# Tuning a minibinder against phosphopantetheine adenylyltransferase

The target is bacterial phosphopantetheine adenylyltransferase.

Target sequence: MSITPRAIYAGSFDPLTYGHLNVIERGARIVGELVVAVARNTSKNGVFSTDERIELIREATQHIDNIRIDAFEGLLVEYARKIDARLLLRGLRSVNDFQYEFQMALTNKELWADIDTVFLATEGKYAHVASSLIREIVAMGGSVRGMVPEHVERKLVEKLAPR

Starting binder: MIFPLDDNLSVDLSPAPPGGFAVFFINKDPGIPYDISFLVKITKLTPDEIRLRVIIIVENPKTGKTVEVEFLVIIDKDGKITVKILKRIDQ

Every structure and binding outcome here is a computed prediction, and none has been checked by experiment.

## The binder's third and fourth strands

Step 1 puts I36H and S37E into the starting binder, and the result is predicted to bind worse. In the original fourth strand, I36 rests against target E123, while its backbone and the S37 side chain both hydrogen bond to target R26. Glutamate might seem a natural partner for that arginine, but the model cannot place this variant reliably, so there are no new contacts to interpret. The start remains the current lead.

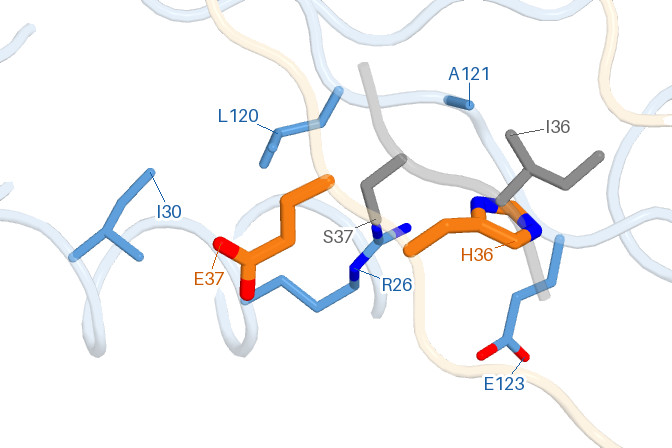
I36H and S37E near target R26 and E123, with old side chains gray, new ones orange and target residues blue. The close-ups each come from a single predicted structure, whose polar contacts are dashed; the text goes by what most predictions agree on, which may be fewer bonds.

Step 2, G20Y with V23E, also comes out behind in the prediction. On the binder's third strand, G20 grazes target F102 and V23 lies against target F98. No dependable pose emerges for the variant. A charge beside an aromatic ring could be costly, as could a tyrosine where only glycine stood.

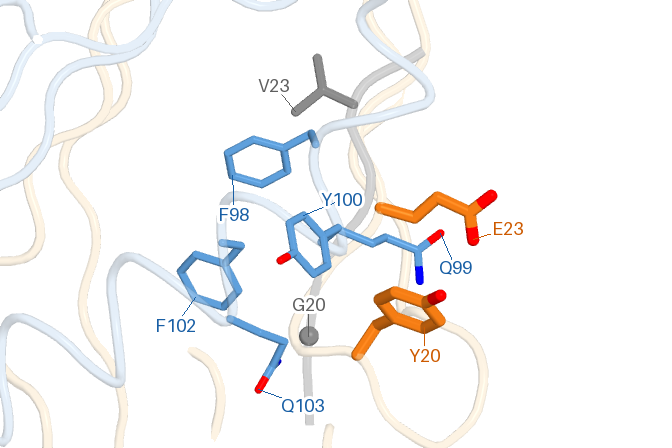
G20Y and V23E overlaid on the earlier pose, near target F98, Q99 and F102.

With F38I and P61L, step 3 is far more likely to bind, by the model. Binder F38 touches target L92 and F98, whereas I38 touches target F98 and F119 and makes a backbone-to-backbone hydrogen bond with the latter. Binder D35 and I36 also gain contacts with target R26 and A121, respectively. Isoleucine branches at its beta carbon and favors an extended backbone, which may help the fourth strand pair with the target's strand. Binder position 61 is in a loop with no steady target contact, so F38I is the likelier cause, though it is not tested alone. Both substitutions carry forward.

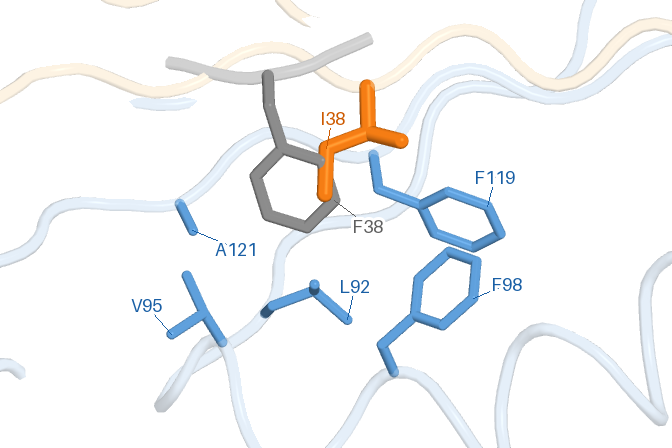
F38I among target L92, F98 and F119.

Step 4 adds V40R and I50F and falls far behind in the prediction. In the current lead, V40 nestles among target F98, F102 and F119 and pairs its backbone with target T117, while I50 on the fifth strand meets target L106. The variant has no trustworthy pose. A long, charged arginine seems badly suited to that aromatic cluster, although the bulkier F50 may share the blame.

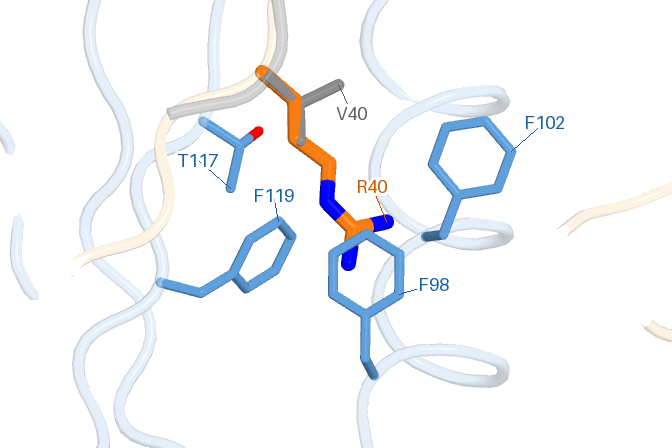
V40R superimposed on the earlier pose, beside target F98, F102, T117 and F119.

The step 5 pair, F21L and V54L, is predicted to bind better and joins the current lead. On the binder's third strand, L21 keeps the phenylalanine's contacts with target F98 and F102. On the fifth, L54 just reaches target F98, where valine had no steady contact. The two leucines may fit around the target's rings more comfortably, but the contacts change too little to say which matters.

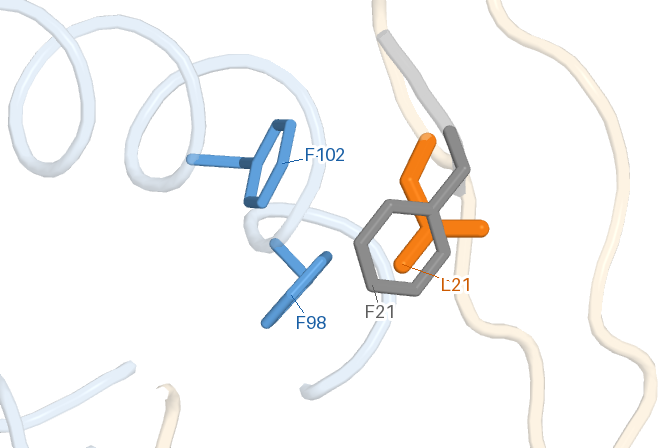
F21L next to target F98 and F102.

## Around target R26 and F98

Step 6 tries D35W and I36E, leaving the design much less likely to bind, by the model. Binder D35 forms a salt bridge with target R26 and a hydrogen bond with target T122. Tryptophan lies against target R26 and R29 but supplies neither interaction. Binder E36 retains the backbone hydrogen bonds of I36, yet brings a negative charge close to target E123, and binder Y34 loses its backbone pairing with that residue. Lost attraction and added repulsion probably both contribute.

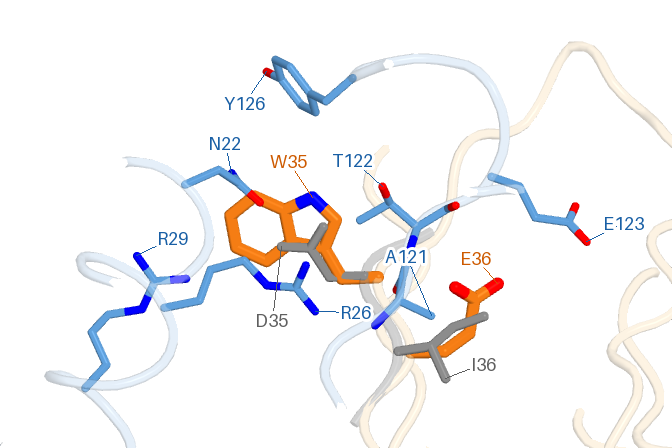
D35W and I36E with target R26, R29, T122 and E123.

V23W and P30L, in step 7, come out behind in the prediction. Binder W23 trades valine's contact with target F98 for target D97, F102 and F119, and new hydrogen bonds appear, including to target V95 and D97. However, binder L21 also loses target F98, and the loop substitution gives up a faint touch on target G124 and K125. The large ring may disturb the fit around target F98, and extra contacts need not mean a better interface.

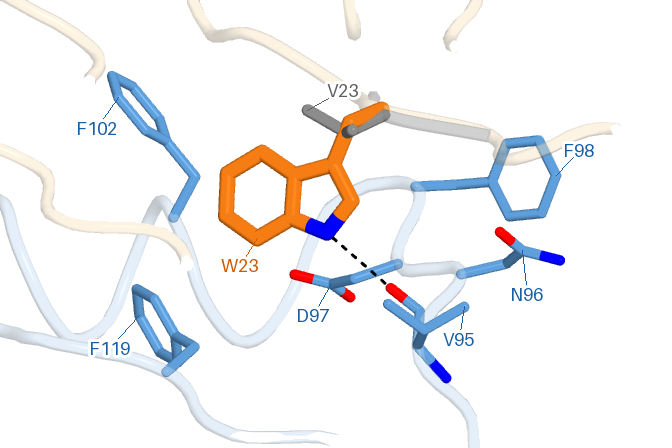
V23W amid target V95, D97, F98, F102 and F119.

Step 8 combines F24Q with S37I and is predicted to bind better, becoming the current lead. By now binder S37 only skims target R26, F119 and L120, and isoleucine makes firmer contact with that leucine. A hydrophobic, strand-favoring residue makes sense here. Binder position 24 brushes target N96 both before and after, but a contribution from glutamine cannot be excluded.

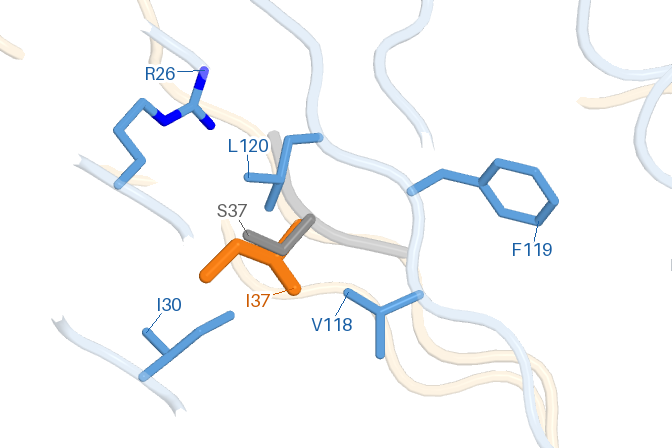
S37I beside target R26, I30 and L120.

## The target's strand and neighboring helix

In step 9, A22V and L39I leave predicted binding about the same. Binder V22 sits more firmly on target Q99 than alanine does, and I39 keeps leucine's contact with target V118, while binder I37 slips off target L120. These small shifts may cancel or simply matter little. Neither substitution is kept.

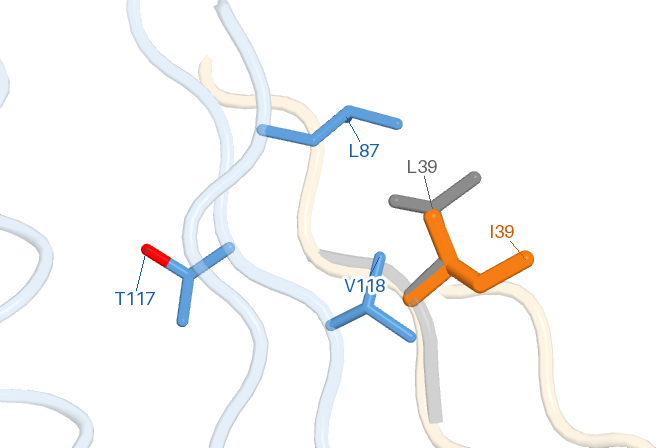
L39I near target L87, T117 and V118.

Step 10 brings K41I and L52Y and is predicted to bind far worse. Binder position 41 still touches target D116, though without a complementary charge. On the fifth strand, Y52 keeps leucine's contact with target F102 and adds target L106. Despite some gains elsewhere, binder L21 and V40 both lose target F98, and binder I36 loses target A121. Tyrosine may be wedging the hydrophobic center apart, but its effect cannot be separated from removing the lysine.

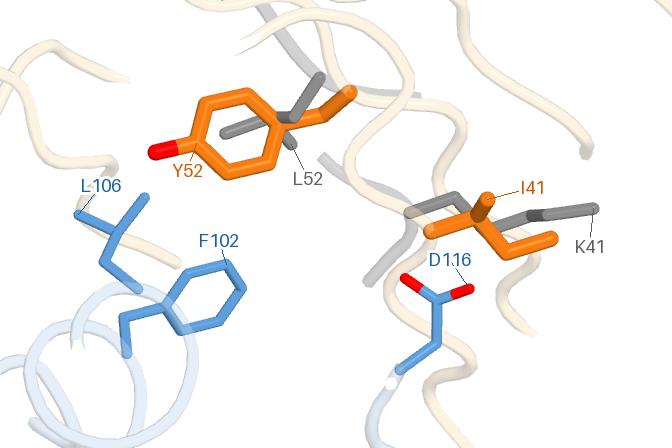
L52Y and K41I with target F102, L106 and D116.

A16N plus F25I, step 11, comes out level in the prediction and is not carried forward. On the binder's second strand, asparagine meets target Q99 as alanine does. On the third, I25 holds on to target V95 but gives up the ring's contact with target E123, which suggests that contact is dispensable.

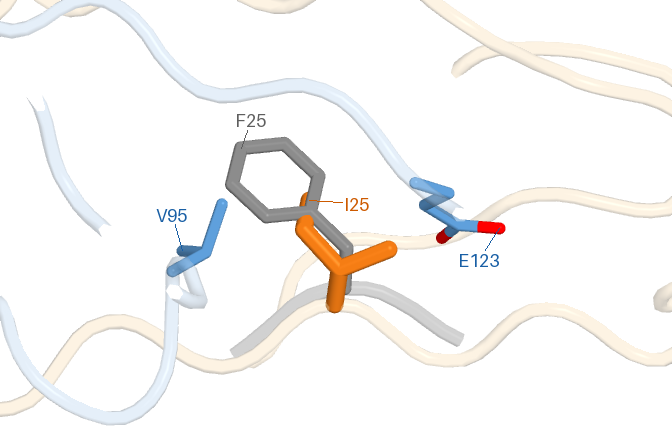
F25I near target V95 and E123.

Step 12 pairs A22V with I42G, and the model finds it far less likely to bind. Binder I42 leans on target L106 and K109, while glycine only grazes target K109 and D116. Binder T43 picks up target K109, but binder L45 loses it and binder I75 loses target F102. A22V again reaches target Q99 and was tolerated in step 9, so suspicion falls on glycine, which removes a hydrophobic side chain and tends to loosen a strand.

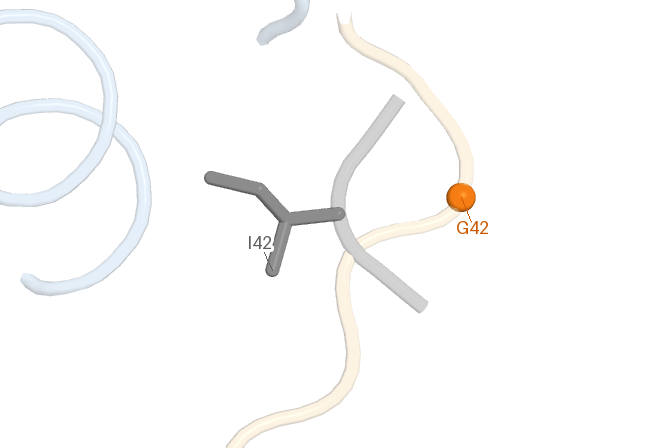
I42G with the old binder overlaid on the new pose and no target residue close enough to draw.

## The rim near target T122 to K125

Step 13, P33E with T46S, makes no real difference to predicted binding, so the current lead stands. The binder's loop proline rests on target K125, whereas glutamate only skirts target residues 123 to 126 and forms no salt bridge with the lysine. Binder position 46 has no lasting target contact either way.

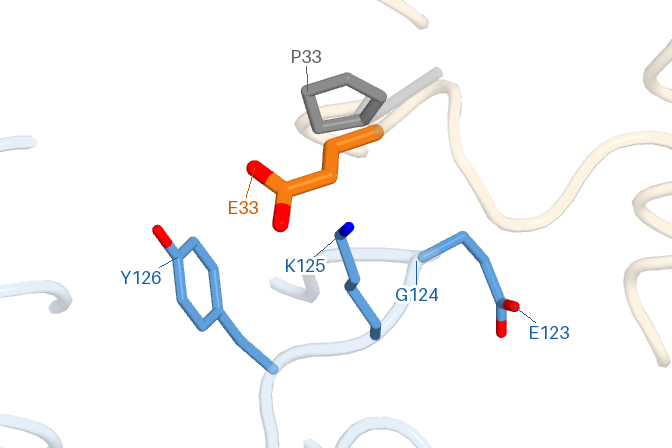
P33E alongside target E123, G124, K125 and Y126.

With D35E and L52E, step 14 lands behind in the prediction. Binder E35 preserves the salt bridge to target R26 but drops the hydrogen bond to target T122, and binder Y34 gains a contact with target E123. Binder E52 still meets target F102, now setting a carboxylate against the ring. Either the extra length at 35 or the charge at 52 could account for the decline.

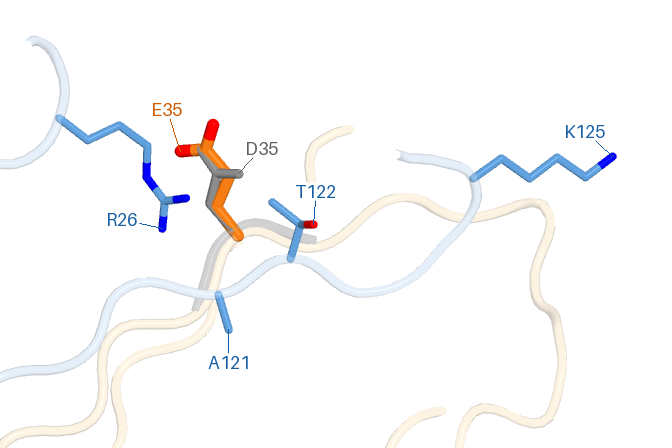
D35E near target R26 and T122.

## Across the aromatic patch and its borders

Step 15 makes V23A and L39I and is about as likely to bind as the current lead, by the model, so neither stays. Binder A23 still reaches target F98, suggesting that a small side chain suffices. Binder I39 touches target M1 as well as V118, and binder I37 again loses target L120. Since that loss is tolerated twice, this contact alone may not explain step 8.

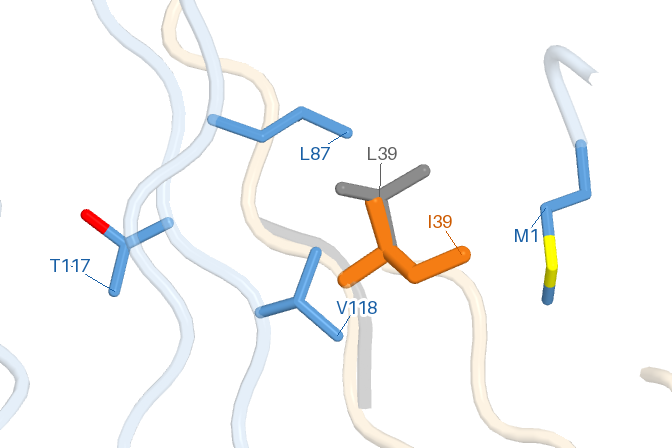
L39I with target M1, L87 and V118.

L9H and L61N give step 16 a predicted tie with the current lead, which is retained. On the binder's second strand, histidine turns a glancing contact with target E123 into a hydrogen bond, and binder N27, P33 and Y34 gain interactions with the same residue. Binder position 61 still has no steady contact. Polar bonds at the rim compete with water, which may be why they add so little.

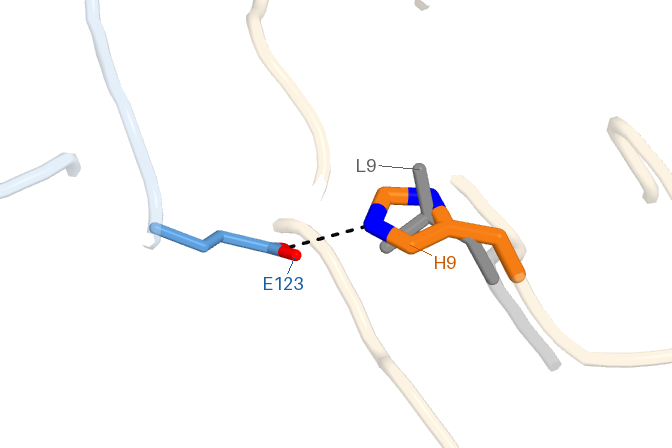
L9H beside target E123.

Step 17 introduces L21M and K41H, with essentially unchanged predicted binding. Binder M21 keeps target F102 but loses target F98, while H41 adds a hydrogen bond to the existing contact with target D116. Binder Q24 also reaches target V95, and binder P30 pairs its backbone with target K125. The gains may offset the loss, and neither substitution is adopted.

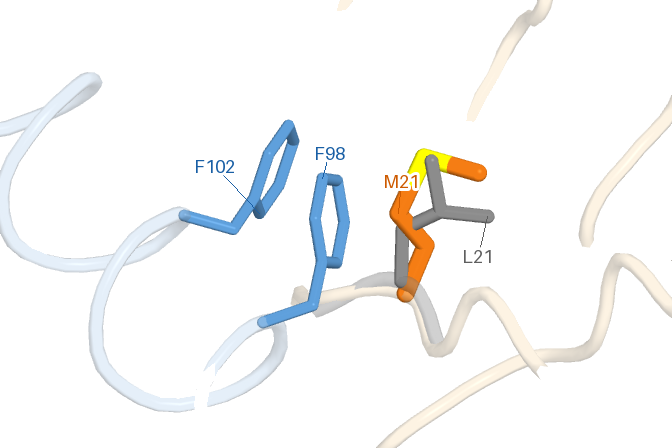
L21M near target F98 and F102.

Step 18, V23F with I38L, is predicted to bind worse. Binder F23 touches target F98 as valine does. Binder L38 keeps both the side-chain contact and the backbone bond with target F119 but loses target F98, and binder V40 loses target F102. Leucine lacks isoleucine's beta branch, and a ring at 23 may crowd the patch, as suspected for tryptophan. Either could be responsible.

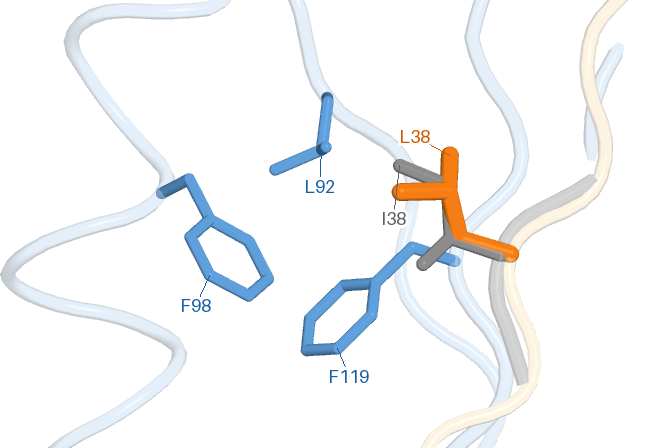
I38L among target L92, F98 and F119.

## The whole interface

The best design overall is the one from step 8, carrying F21L, F24Q, S37I, F38I, V54L and P61L. It is predicted to bind far better than the start, and its interface is modelled with confidence.

Final binder: MIFPLDDNLSVDLSPAPPGGLAVQFINKDPGIPYDIIILVKITKLTPDEIRLRLIIIVENLKTGKTVEVEFLVIIDKDGKITVKILKRIDQ

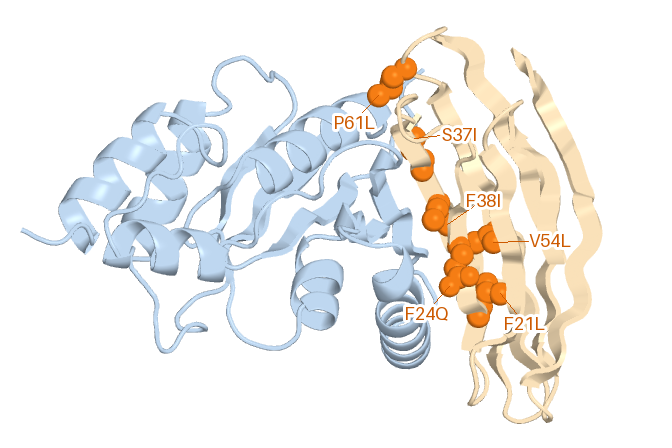
The final complex, with the target pale blue, the binder pale orange and side chains that differ from the start as orange spheres.

The predictions favor a binder strand that pairs with the target's own: binder Y34, I36, I38 and V40 bond backbone to backbone with target E123, A121, F119 and T117, respectively. Beta-branched hydrophobic residues suit this strand, with isoleucine at 36, 37, 38 and 42 and valine at 40. Because the substitutions come in pairs, these individual preferences are inferences.

Target F98, F102 and F119 appear best covered by moderate aliphatic side chains, namely binder L21, V23, I38, V40, L52 and I75. Binder I42, L45 and I50 extend that cover along the target helix at L106 and K109. At the polar end, the model favors aspartate at binder 35, where it reaches both target R26 and T122.

The predictions argue against charges at binder 23, 40 and 52, aromatic rings at 23, 38 and 52, glycine at 42, and an acid at 36 beside target E123. Binder positions 9, 16, 25, 33, 39 and 46 tolerate the alternatives tried, and extra hydrogen bonds at the rim bring no clear predicted benefit.